# Fitting a Helical Minibinder to a Peptidase A2 Domain Protein

A methionine in a surface loop marks this site on a peptidase A2 domain-containing protein from Pleosporales. The site also offers leucine, proline and phenylalanine side chains, along with several acidic residues.

Target sequence, possibly one domain of the protein: MDTLPSPFSIEVNGKPIAKIGDGESTKTQAKVDSGSDAAVFELKNGRLGCGGWMLGRNLTEDRSMLPKKVLWFKMAEEQERTIQPVTAEKDGDSYVLMFGGKRLIEEDGDVLASLFDDELPIVIVKMK

Starting minibinder, 63 residues: NPLTPAEREAAREYRRALRWYRRIIRRLRRKFRNGEITEETIEQYRYAVRDYRIVRRLLRALQ

Predicted structure:
Amino acid sequence: MDTLPSPFSIEVNGKPIAKIGDGESTKTQAKVDSGSDAAVFELKNGRLGCGGWMLGRNLTEDRSMLPKKVLWFKMAEEQERTIQPVTAEKDGDSYVLMFGGKRLIEEDGDVLASLFDDELPIVIVKMK
Amino acid sequence: NPLTPAEREAAREYRRALRWYRRIIRRLRRKFRNGEITEETIEQYRYAVRDYRIVRRLLRALQ
């Protein structure tokens, strides 16, 4: 599904995806941080939004097997079609998010998408 | 002798990439041990080893 009914936050291994700071540039690396305010997202038509920002993978990425960056895109400066869609699948009473069809991971505080579907971290979608 | 800020950032990224390539190679070797030997997994292994060697060489060049 490409739309969720209410706002939510996202935790990766118990750490929330942090709100993007006001002075940040477009295509800023998304972070998890327990000491920061959690970003509150809405998913609508495959677009994962938070305020004037979208979260996602760039359409153009290198072709390596390494994890892919999950970035903040400033909506005033970016075209939505350059951002890969985000989808959700229902899993019990919660959801599994897919970023361009791949699951989220975290390393060194960075939010990434893994090209592999094993050894994944616990990702929690906290509906508001 | 000291690395520039750009070189320090590149080295940090290369080290992260090497950690991931080691994890990927271990995962593929585990698949082989478990009998998952396919053209796809063999090709993934070859690419992972090739790319590991490239990144290792790039990191060494910063020393």

All structures and outcomes here are computed rather than measured. At the start, binder helix 1 lies across the target's hydrophobic M65, L66, P67 and F116 and pairs arginines with two acidic patches, E107/D108/D110 and D118/E119. Helix 2 touches target M65. Each variant is made from, and compared with, the best design so far, called the baseline.

## 1. R27E and A48L

Problem: What follows from R27E in helix 1 together with A48L in helix 2?

Solution: Predicted binding is reduced. In the baseline, binder R27 packs against target F116 and forms a salt bridge with D118, while binder A48 grazes target M65. The variant cannot be placed reliably. Repulsion between acids is plausible, but either mutation could be responsible.

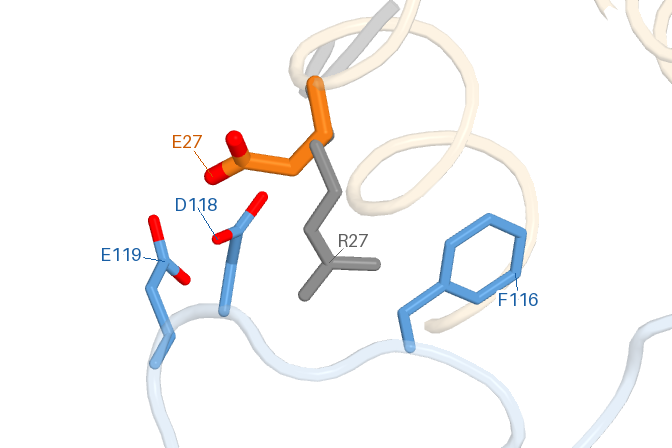
R27E near target F116, D118 and E119, with the old side chain gray, the new one orange and target residues blue. Here and below, any dashes link polar atoms that lie close in one sampled model; only those that persist from model to model count as bonds in the text.

## 2. R16M and R23N

Problem: How do R16M and R23N, both in helix 1, fare?

Solution: The pair underperforms in silico. Binder R16 forms salt bridges with target D108 and D110, and binder R23 with target E107. Neutral replacements cannot keep those charge pairs, which may explain the loss, although the new binding geometry is uncertain.

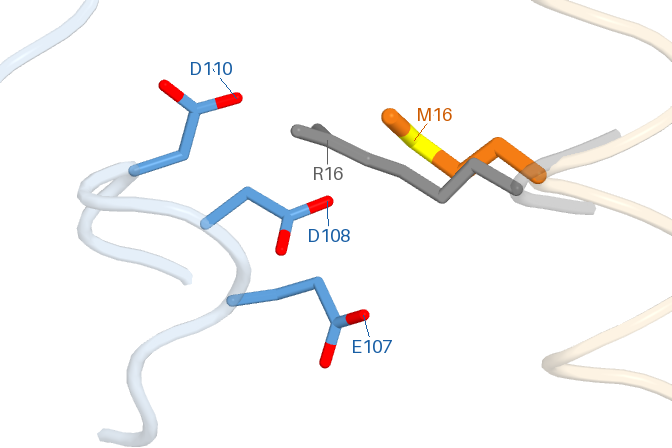
R16M with target E107, D108 and D110.

## 3. A17I and I24Y

Problem: What is the effect of A17I and I24Y in helix 1?

Solution: The predicted effect is strongly negative. Binder A17 rests on target L66, and binder I24 on target M65 and F116. No dependable model of the new complex emerges. Both replacements are larger, so one or both may crowd the hydrophobic patch.

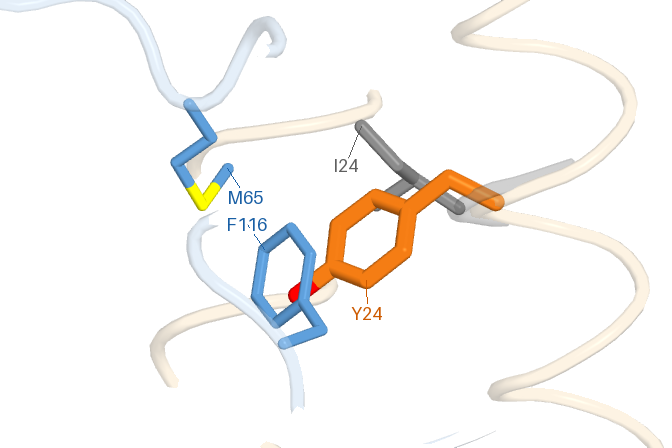
I24Y with target M65 and F116.

## 4. Y21R

Problem: How does helix 1 respond to Y21R?

Solution: This mutation is predicted to be highly deleterious. The tyrosine lies against target L66, and the arginine variant has no trustworthy placement. A charged group is probably a poor partner for leucine, even on a site rich in acids.

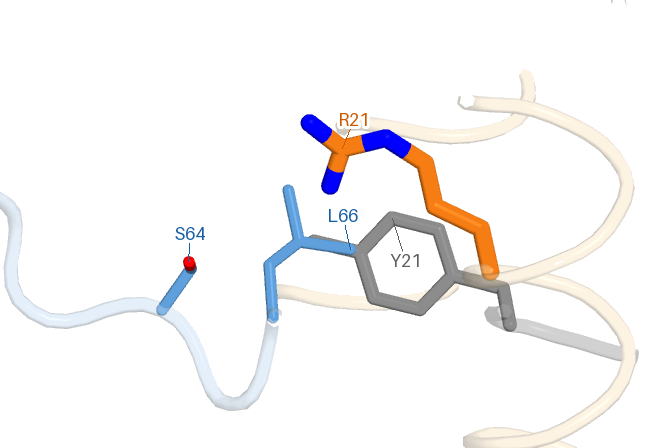
Y21R with target S64 and L66.

## 5. A17F and R27K

Problem: What happens when helix 1 carries A17F and R27K?

Solution: The pair is expected to reduce affinity. Binder A17 originally meets target L66, and binder R27 meets target F116 and D118. Lysine keeps the charge with less reach, while phenylalanine adds considerable bulk. The new contacts are unresolved, and neither mutation can be singled out.

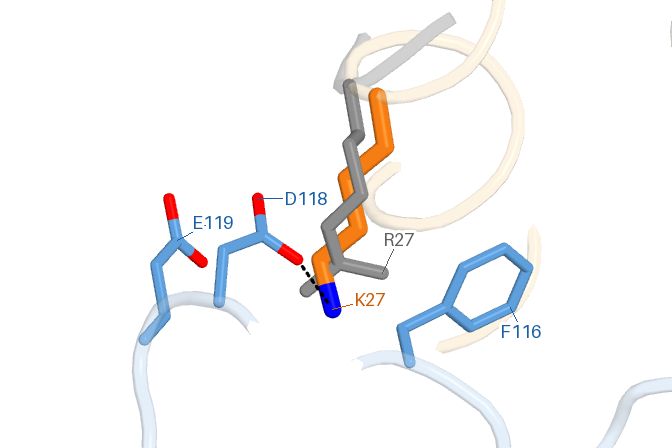
R27K with target F116, D118 and E119.

## 6. R30A and Y47E

Problem: How does R30A in helix 1, with Y47E in helix 2, compare with the baseline?

Solution: Predicted binding is essentially unchanged, and neither mutation is kept. Binder position 30 loses salt bridges to target D118 and E119. Position 47, previously without a stable contact, now brushes target R63 and S64. The bridges may be dispensable, or the two effects may cancel.

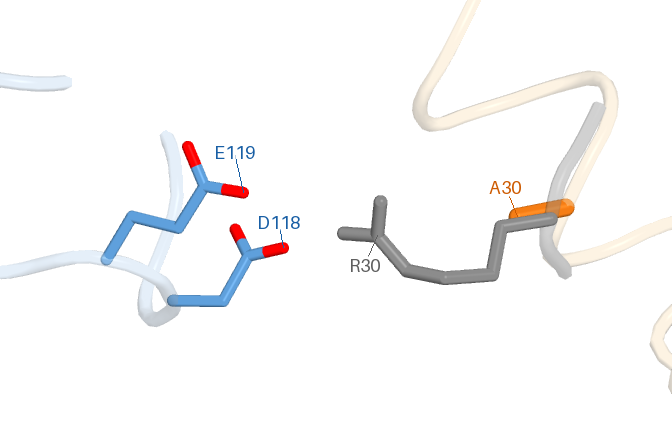
R30A with target D118 and E119.

## 7. A48W

Problem: What does A48W do in helix 2?

Solution: Predicted binding is sharply reduced. The alanine only just reaches target M65, and the tryptophan variant yields no convincing complex. The likely inference is that a large ring does not fit here.

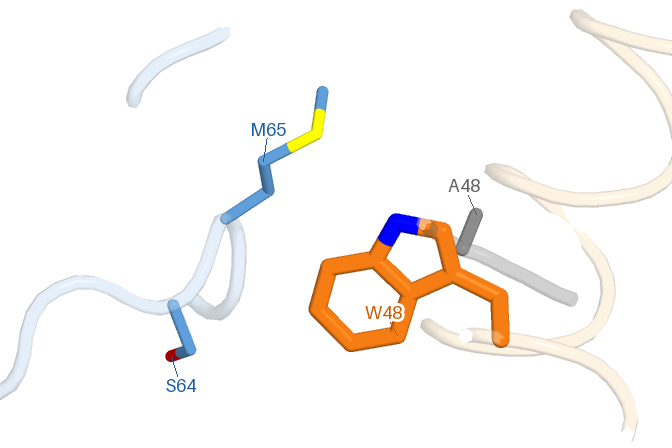
A48W with target S64 and M65.

## 8. R27E

Problem: How does R27E in helix 1 fare alone?

Solution: It is predicted to be deleterious, so the starting design remains the baseline. Glutamate cannot reproduce the arginine's salt bridge to target D118. Although the variant's placement is uncertain, repulsion from the target's D118/E119 patch is a reasonable explanation.

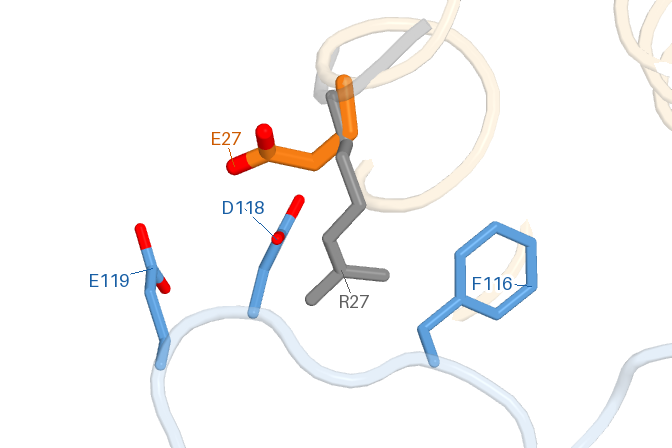
R27E with target F116, D118 and E119.

## 9. W20I

Problem: What is the effect of W20I in helix 1?

Solution: The predicted effect is positive, and W20I enters the baseline. Tryptophan contacts target P67, I105 and E107, with a hydrogen bond to E107. Isoleucine gives up that bond and target I105 but adds L66. A compact aliphatic group may fit the target's leucine and proline more closely.

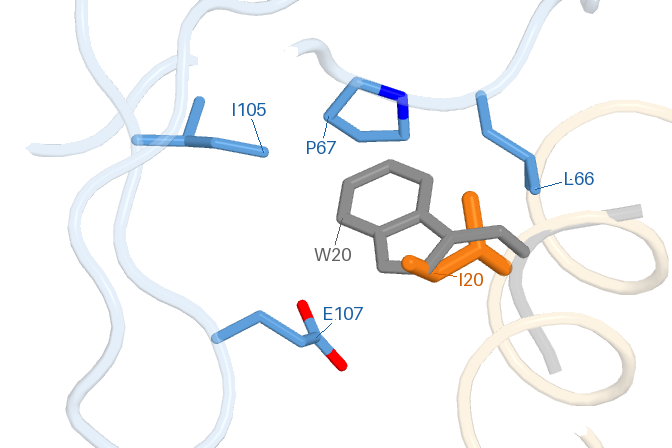
W20I with target L66, P67, I105 and E107.

## 10. R16Q and Y47Q

Problem: What follows from R16Q in helix 1 and Y47Q in helix 2?

Solution: The variant outperforms the baseline in silico, and both mutations carry forward. Binder Q16 replaces salt bridges to target D108 and D110 with hydrogen bonds and retains a bond to the E107 backbone. Binder position 47 touches target M65 before and after.

Binder R12 now pairs with target D110, though it also approaches the like-charged target K31. Glutamine's amide may satisfy the acids while a neighbour supplies the charge, but neither mutation can be credited alone.

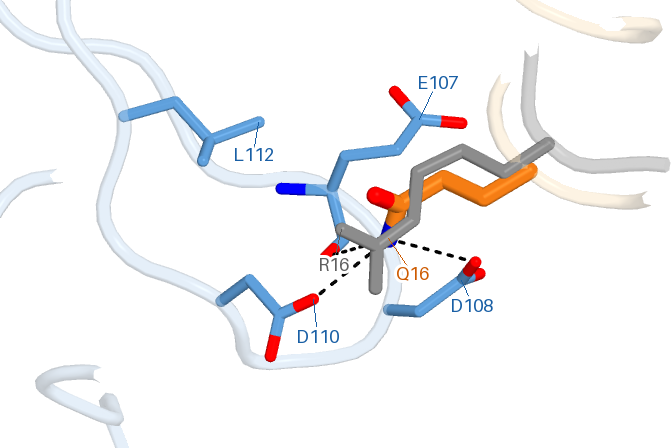
R16Q with target E107, D108, D110 and L112.

## 11. R27I

Problem: How does helix 1 respond to R27I?

Solution: Predicted binding is improved, and R27I is kept. The baseline arginine forms salt bridges with target D118 and E119, whereas isoleucine simply rests against them. Binder R26 and K31 gain bridges to target E119 and D118, respectively, and binder Q44 reaches target F116. Position 27 apparently needs no positive charge when nearby residues provide it.

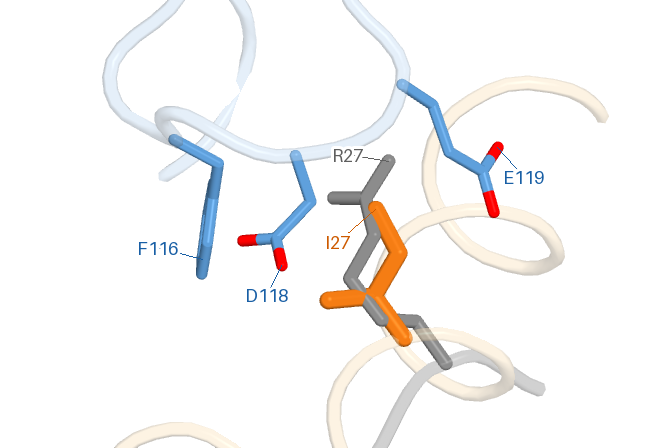
R27I with target F116, D118 and E119.

## 12. D51E

Problem: What does D51E do in helix 2?

Solution: It is expected to enhance affinity and joins the baseline. Aspartate makes no lasting contact, but glutamate lies against target S64 and M65 and hydrogen-bonds to the M65 backbone. The extra methylene probably supplies the necessary reach. Binder L28 also gains target F116, and binder Q47 bonds to the target R63 backbone, while binder A48 loses its packing against target M65.

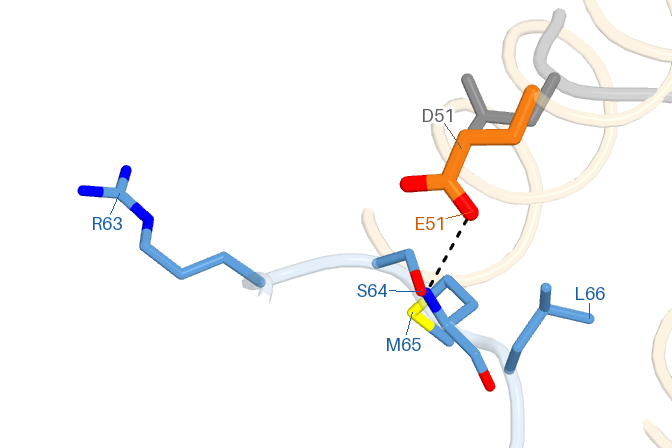
D51E with target R63, S64, M65 and L66.

## 13. I20V and Y21M

Problem: How do I20V and Y21M, adjacent in helix 1, fare together?

Solution: They underperform in silico by a wide margin. Binder position 20 still meets target L66, P67 and E107, and position 21 still meets target L66, so the contacts do not explain the result. Smaller side chains might cover the same surface less completely.

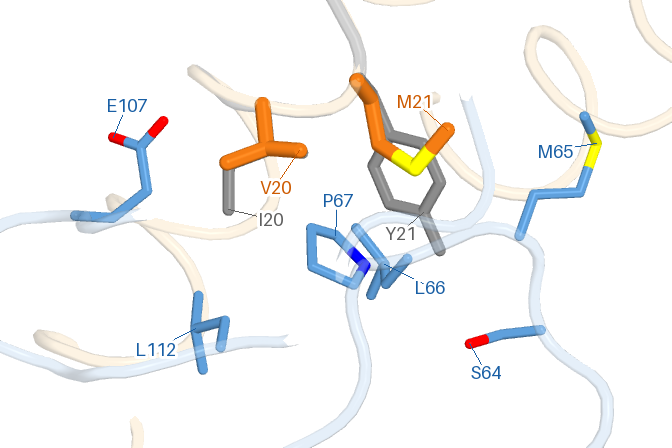
I20V and Y21M with target M65, L66, P67 and E107.

## 14. I20W

Problem: What happens when I20W returns tryptophan to helix 1?

Solution: The predicted effect is negative. Tryptophan keeps the isoleucine's partners and regains target I105 and the hydrogen bond to E107. However, binder Q16 loses its bonds to target D110 and the E107 backbone, and binder R23 switches from target E107 to E119. The large ring seems to disturb the surrounding polar network.

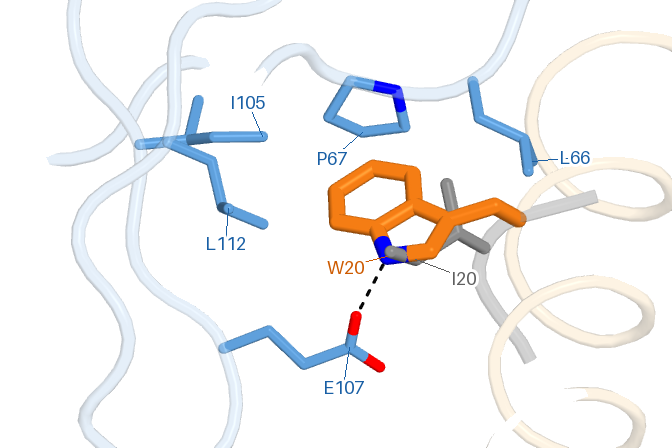
I20W with target L66, P67, I105 and E107.

## 15. R23L

Problem: How does R23L in helix 1 compare with the baseline?

Solution: Predicted binding is reduced. The salt bridge to E107, on a target strand, disappears, and leucine only skims target E119. No replacement bridge appears, which suggests that the charge is useful here.

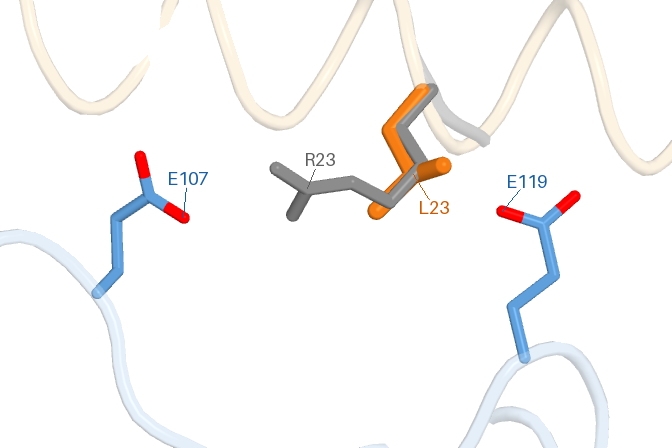
R23L with target E107 and E119.

## 16. R19E

Problem: What is the effect of R19E in helix 1?

Solution: It is expected to reduce affinity greatly. Arginine pairs with target E107 and D108, whereas glutamate finds no stable partner. Binder Q16 also loses its hold on target E107 and its bond to D110. Charge reversal probably repels the acidic patch and unsettles neighbouring interactions.

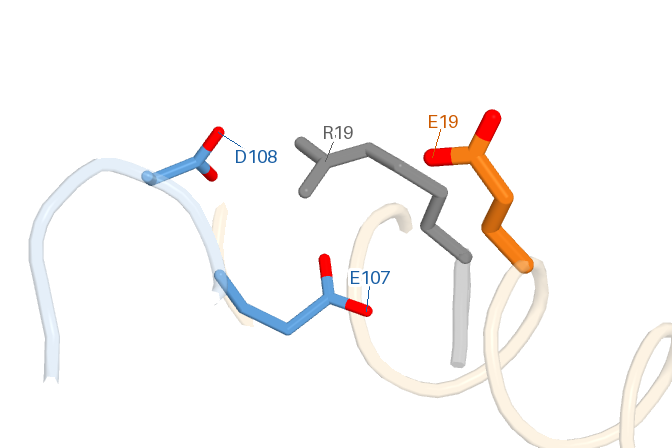
R19E with target E107 and D108.

## 17. L28I

Problem: What does L28I do in helix 1?

Solution: It is predicted to be neutral, and the baseline keeps leucine. Both isomers contact target F116, although binder Q44 loses its own contact with that ring. Either hydrophobic shape appears adequate.

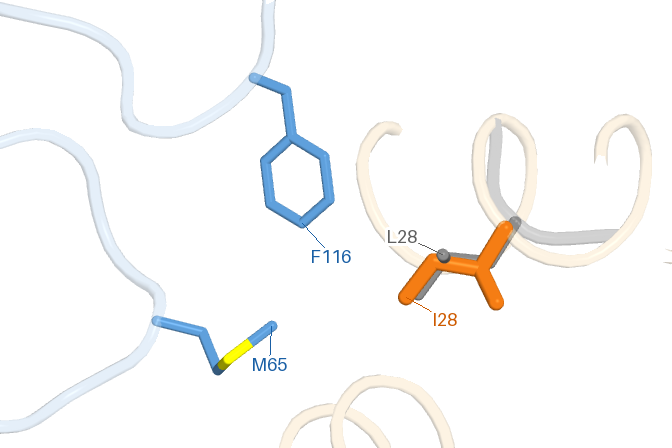
L28I with target M65 and F116.

## 18. Y21A

Problem: How does helix 1 respond to Y21A?

Solution: The mutation is predicted to be deleterious. Unlike tyrosine, alanine scarcely reaches target L66, and binder A17 and I20 lose that leucine too. The bridge from binder R26 to target E119 also goes. New contacts from binder E13, I27 and A48 to target K69, F116 and M65, respectively, do not appear to compensate. Tyrosine may help seat this stretch of helix.

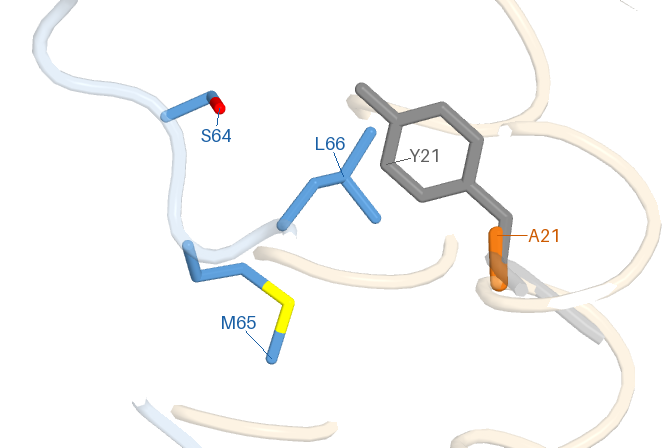
Y21A with target S64, M65 and L66.

## 19. K31H

Problem: What follows from K31H in binder helix 1?

Solution: Predicted binding is about the same, and lysine stays. Its salt bridge to target D118 becomes a hydrogen bond from histidine, while binder R30 gains a bridge to that aspartate. The exchange plausibly balances out.

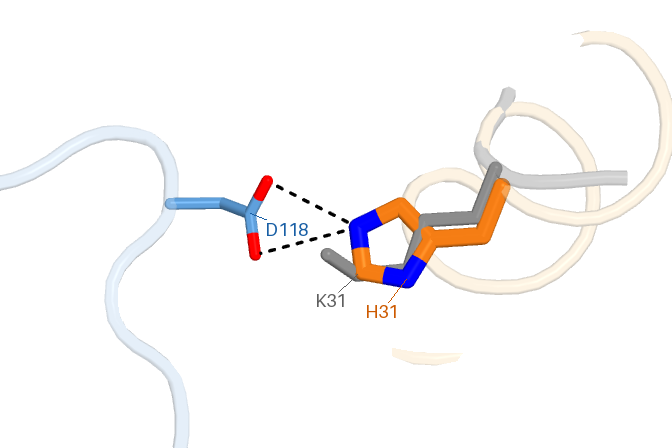
K31H with target D118.

## The resulting design

The best design is variant 12, carrying R16Q, W20I, R27I, Y47Q and D51E. It far outperforms the starting design in silico, and its interface is modelled with confidence.

Final sequence: NPLTPAEREAAREYRQALRIYRRIIRILRRKFRNGEITEETIEQYRQAVREYRIVRRLLRALQ

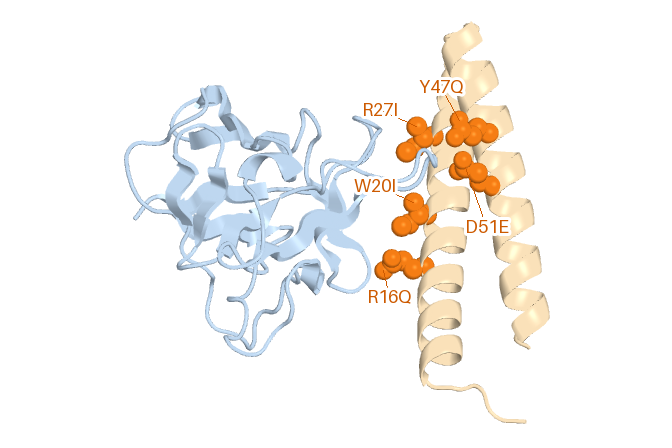
The final complex, with the target pale blue, the binder pale orange and side chains that differ from the start as orange spheres.

## What this target wants

The predictions favor closely fitted hydrophobic contacts from helix 1. Binder A17, I20 and Y21 cover target L66, binder I24 meets target M65 and F116, and leucine or isoleucine at binder position 28 meets target F116. Isoleucine is preferred to tryptophan at position 20, and tyrosine to alanine or arginine at 21.

At the acidic patches, the predictions favor arginine at binder positions 19 and 23, facing target E107. Binder Q16, tested only alongside Q47, hydrogen-bonds to the same patch with support from binder R12. Position 27 does best with isoleucine, while binder R26, R30 and K31 pair with target D118 or E119. On helix 2, E51 and Q47 offer polar groups long enough to reach the target's loop backbone.

The predictions argue against glutamate at binder positions 19 and 27 and tryptophan at 48. They also disfavor enlarging positions 17 and 24 together, or shrinking I20 and Y21 together.